# Antibody side chains at the surface of a DUF2442 protein

The target was a DUF2442 domain-containing protein from Bacillota, possibly just one domain of it. Its site lay mostly on strands, where charged side chains mixed with hydrophobic ones.

Target sequence: MEYEKIYVETLVRFPAEGGMRPVAVIWENGSRFEIDRIKFIDRAPARVSAVLPMRYTCVMGGREKYLYFEEEGLRWFVERERL

Starting antibody Fv: VH: QVQLPESGPRLVKPSETLSLTCSVSGESISSRNLYSTWIRQHPGKGLEWIGNILYSGRTYYSPSLKTRLTISIDTSKNQFYLRLNSATAADTAVYYCARDREILLNGYPVTAGMAVWGQGTTVTVSS VL: DIVMTQSPLSLPVTPGEPASISCRSSQSLTPDDAPITVDWYLQKPGQSPQLLIYLASYRFSGVPDRFSGSGSGTYFTLKISRVEAEDVGVYYCMQDNQIPYTFGQGTKVEIK

Binder residues are marked HC (heavy chain) or LC (light chain), and unmarked residues are the target's. Numbering is sequential along each chain. Structures and outcomes alike were computed, with no assay behind them. Each step was compared with the baseline, the best design up to then.

## The charged strand and its neighbours

Step 1 combined LC D33G, Y58I and Y101S, and predicted binding came out much weaker than for the baseline. LC D33 had formed a salt bridge with R55, LC Y58 had rested against F40, and LC Y101 had only grazed V59 and G62. The variant could not be placed reliably. Losing a charge pair and two rings was plausibly costly, but no single swap could be blamed.

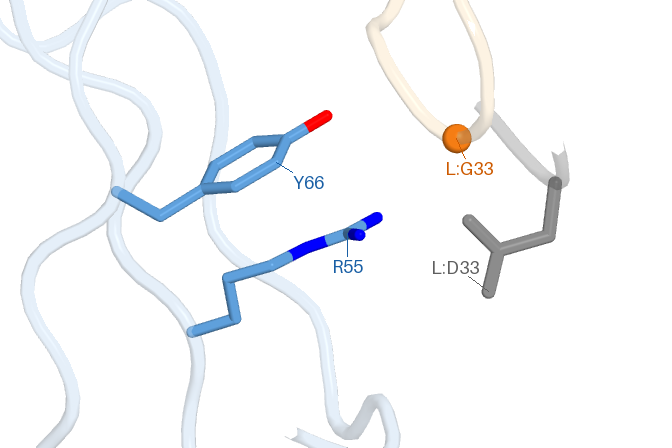
LC D33G near R55 and Y66, with the old side chain gray, the new one orange and target residues blue. Here and below, any dashes link polar atoms that lie close in one sampled model; the description keeps to bonds found in a majority of the models.

In step 2, the variant with HC T111E and LC N97H was expected to bind about as well as the baseline. HC E111 kept the backbone hydrogen bond to I38, and added a salt bridge with R21 and contacts along R37 and I38. LC H97 still hydrogen-bonded to E64 but lost the backbone pairing with it, while LC Q98 let go of R63. Gains and losses may have cancelled, and neither swap was kept.

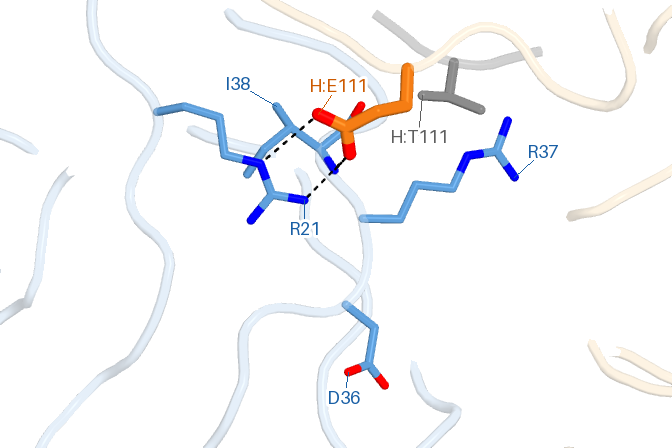
HC T111E with R21, D36, R37 and I38.

Step 3, LC D96Q, made predicted binding weaker. The aspartate had bridged R37 and K39, despite sitting near the like-charged E64. With glutamine, no dependable complex emerged. Glutamine can hydrogen-bond but is neutral, so pairing with the basic residues probably mattered more than escaping E64.

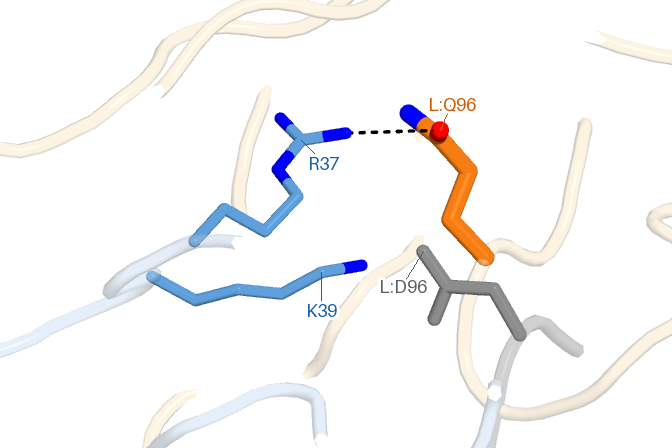
LC D96Q with R37 and K39.

## Around F40, D36 and R37

With HC L105D, HC V110P and LC Y101E in step 4, modelled binding came out weaker. HC L105 had touched F40, HC V110 had lain along K39, F40 and I41, and LC Y101 had made only glancing contact. The new arrangement was uncertain. A carboxylate beside phenylalanine and a proline constraining the loop were both plausible liabilities, though neither was tested alone.

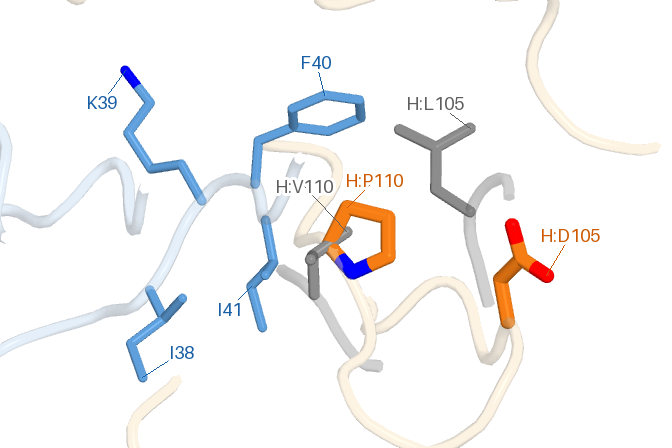
HC V110P and HC L105D with I38, K39, F40 and I41.

The step 5 variant, carrying HC Y35S, HC Y108H and LC I99V, was predicted to bind less tightly than the baseline. HC Y35 had hydrogen-bonded to D36 and covered D36 and R37, whereas serine made no lasting contact. HC H108 retained I41 but lost M54. LC V99 met G62 just as isoleucine had. The contacts pointed toward the tyrosine replacements without separating them.

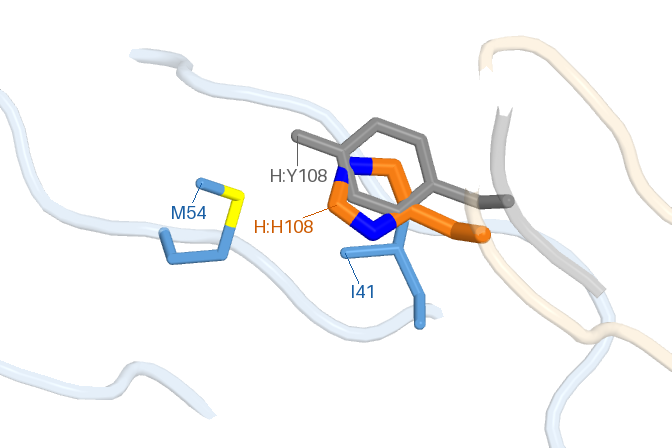
HC Y108H with I41 and M54.

Step 6, HC L105Y, made computed binding much weaker. Leucine had nestled against F40, and the tyrosine variant found no trustworthy position on the target. Aromatic pairing can be favorable, but this spot may suit a compact, nonpolar side chain, which would also fit the aspartate result.

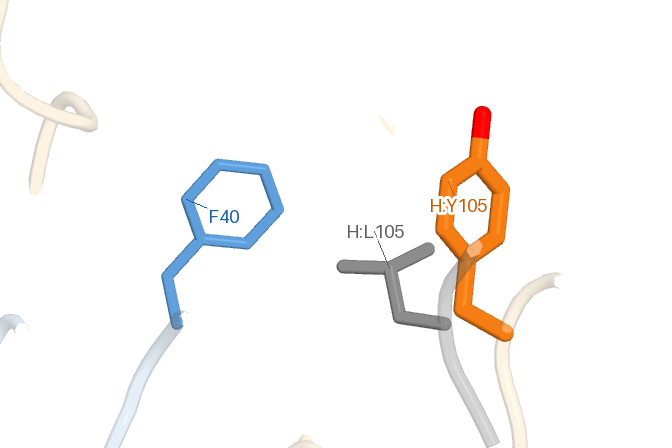
HC L105Y beside F40, with the variant laid onto the earlier design's pose.

With HC D100E in step 7, predicted binding came out weaker. The salt bridge to R37 survived, and HC R32 gained one with E17 while approaching the like-charged R21. However, HC Y35 eased away from D36, HC V110 left K39, and the backbone bond of HC T111 shifted from I38 to K39. The extra methylene apparently preserved the charge pair but disturbed the surrounding fit.

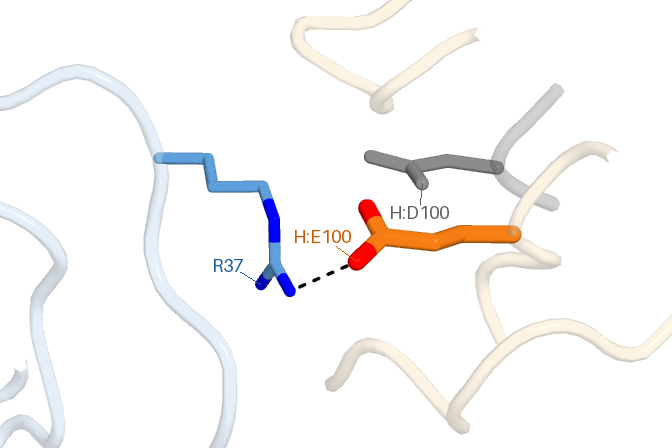
HC D100E with R37.

The step 8 variant, HC L54I plus LC Y58W, was expected to bind far less tightly. The original residues had leaned on D36 and F40 respectively, and the new complex was too uncertain to interpret. Branching nearer the backbone or a larger ring could each have spoiled the fit.

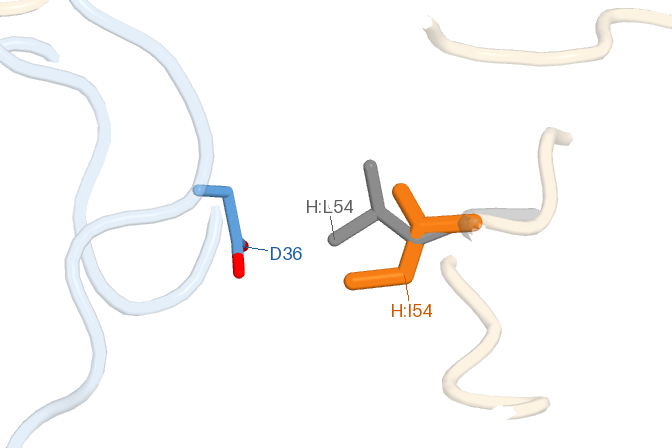
HC L54I beside D36, with the variant laid onto the earlier design's pose.

## The light-chain loops near Y66 and G62

Step 9, LC P31R, made predicted binding stronger. Proline had simply touched Y66. Arginine kept that contact, hydrogen-bonded to Y68 and the P45 backbone, and formed a salt bridge with E79. Its reach and polar tip seemed to outweigh the nearby positive charges of R47 and R55. This became the baseline.

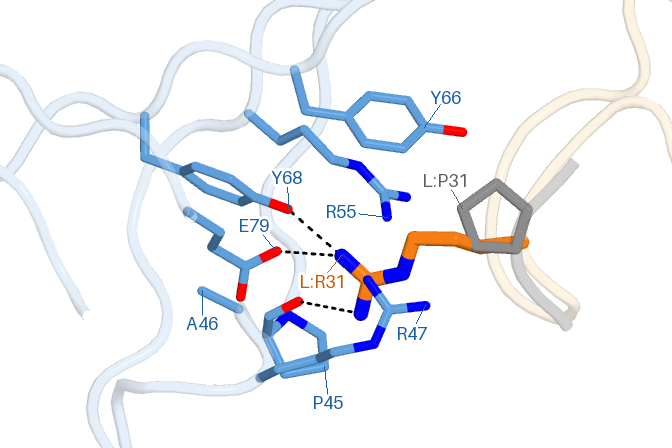
LC P31R among P45, R47, R55, Y66, Y68 and E79.

With LC N97A and I99T in step 10, computed binding came out much weaker. LC N97 had hydrogen-bonded to E64, including backbone to backbone, and LC I99 had lain against G62 with a backbone bond of its own. The variant had no reliable placement. Alanine removed a polar group and threonine reduced hydrophobic cover, but this step could not distinguish their effects.

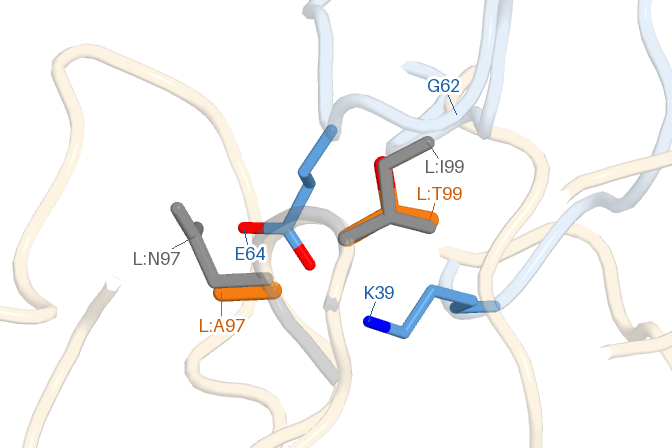
LC N97A and I99T near K39, G62 and E64, with the variant laid onto the earlier design's pose.

## The heavy-chain loops along D36 to I41

The step 11 variant, with HC R32I, L34K and V110I, was predicted to bind more tightly. HC positions 32 and 34 had previously made no persistent contact. Now HC I32 lay against R13 and R21, and HC K34 paired its backbone with that of D36. HC I110 covered I38 through I41, as valine had. HC S56 gained a hydrogen bond to E34, while HC R58 lost its D36 salt bridge. Removing a positive charge near target arginines may have helped, but credit stayed with the group, and all three were carried forward.

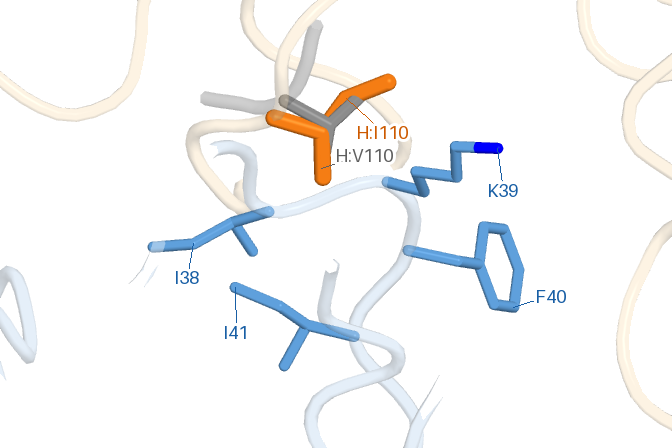
HC V110I along I38, K39, F40 and I41.

Step 12, HC Y35F, made modelled binding weaker. The ring still covered D36 and R37, but its hydrogen bond to D36 vanished. So did the HC K34 backbone bond and the HC S56 bond to E34, although HC R58 regained its salt bridge. Since only a hydroxyl was removed, that group probably helped anchor the region, consistent with serine being too short to reach.

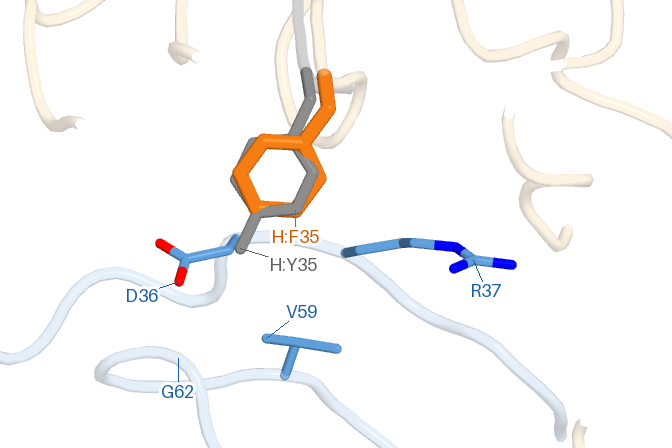
HC Y35F with D36, R37, V59 and G62.

With HC D100M, LC Q98T and LC I99S in step 13, predicted binding came out weaker. Methionine touched R37 but could not replace the salt bridge. The smaller LC residues gave up a faint R63 contact and the cover over G62. HC Y35 also lost its D36 hydrogen bond, and LC D96 its K39 bridge. The swaps were confounded, but alongside HC D100E this suggested a preference for a short acid.

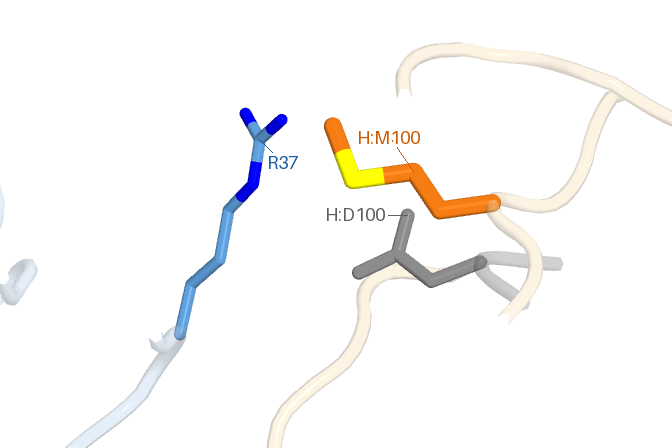
HC D100M with R37.

## Around K39 and E64

The step 14 variant, LC T37L plus N97A, was expected to bind more tightly. Leucine traded threonine's hydrogen bond to K39 for contact with both K39 and E64, whose carbon stems can suit a nonpolar neighbour. LC N97 had by then only brushed those residues, whereas alanine paired its backbone with E64. LC I99 also regained its backbone bond to G62. Both swaps were kept. LC N97A was therefore acceptable here, so step 10 probably reflected LC I99T or the different background.

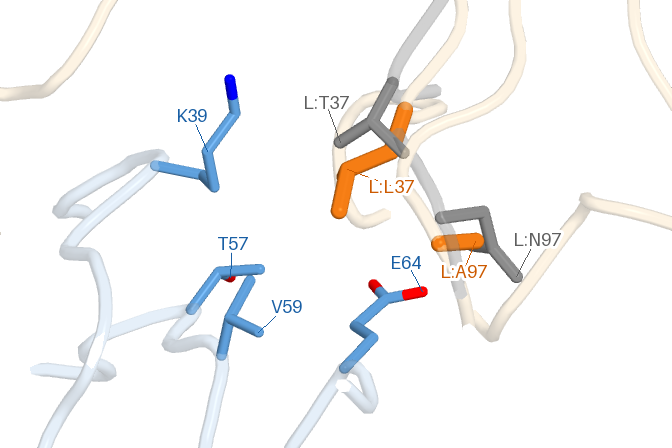
LC T37L and N97A with K39, T57, V59 and E64.

Step 15, HC T111I plus LC I99M, made predicted binding weaker. Both residues kept their predecessors' contacts, at R37 through K39 and at G62 respectively, so their own contacts did not explain the result. Elsewhere, HC N33 left I38, LC L55 left K39, and LC Y101 lost a hydrogen bond to the G62 backbone, hinting at a subtle shift in fit.

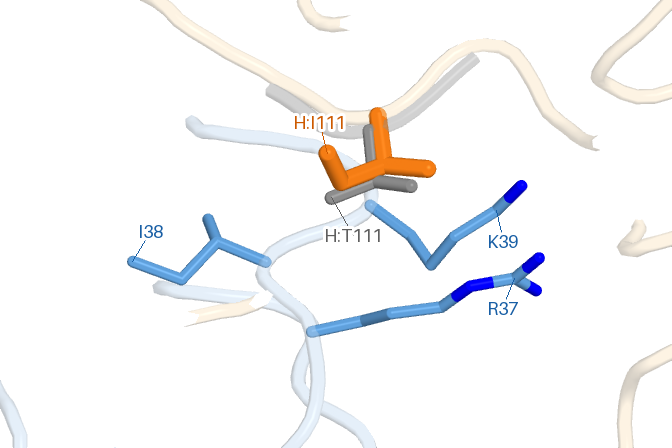
HC T111I with R37, I38 and K39.

## What the predictions favored

The best design came from step 14 and carried HC R32I, L34K and V110I with LC P31R, T37L and N97A. Its predicted binding was much stronger than the starting design's, and its interface was modelled with confidence.

Final sequence: VH: QVQLPESGPRLVKPSETLSLTCSVSGESISSINKYSTWIRQHPGKGLEWIGNILYSGRTYYSPSLKTRLTISIDTSKNQFYLRLNSATAADTAVYYCARDREILLNGYPITAGMAVWGQGTTVTVSS VL: DIVMTQSPLSLPVTPGEPASISCRSSQSLTRDDAPILVDWYLQKPGQSPQLLIYLASYRFSGVPDRFSGSGSGTYFTLKISRVEAEDVGVYYCMQDAQIPYTFGQGTKVEIK

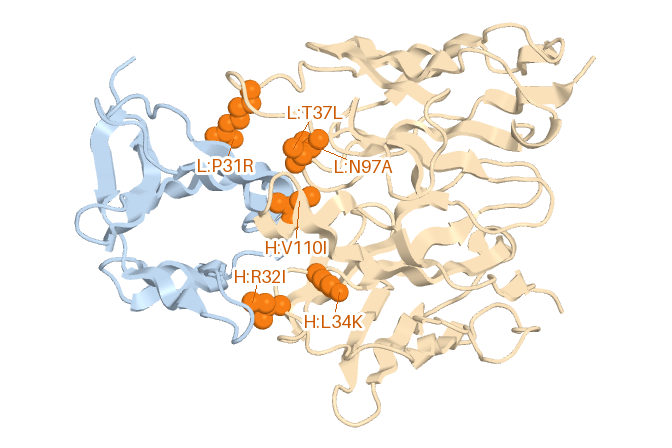
The final complex, with the target pale blue, the binder pale orange and side chains differing from the start as orange spheres.

The predictions favored short acids at HC 100 and LC 96 for the R37 and K39 patch, tyrosine at HC 35 for D36, and leucine at HC 105 for F40. They also favored arginine at LC 31 beside Y66, although its polar partners varied between models. Single swaps supported each of these.

Evidence from combined swaps favored nonpolar cover from HC I32, HC I110, LC L37 and LC I99, along with HC Y108 over I41 and M54 and LC D33 opposite R55. Backbone bonds from HC K34, HC T111, LC A97 and LC I99 tied the loops to D36, I38, E64 and G62.

The changes to avoid, by these predictions, were neutralizing or lengthening the central acids, removing the HC Y35 hydroxyl, and putting a bulky or charged side chain at HC 105. Every variant altering LC I99 or either LC tyrosine at 58 and 101 also fared worse, though always with other swaps present.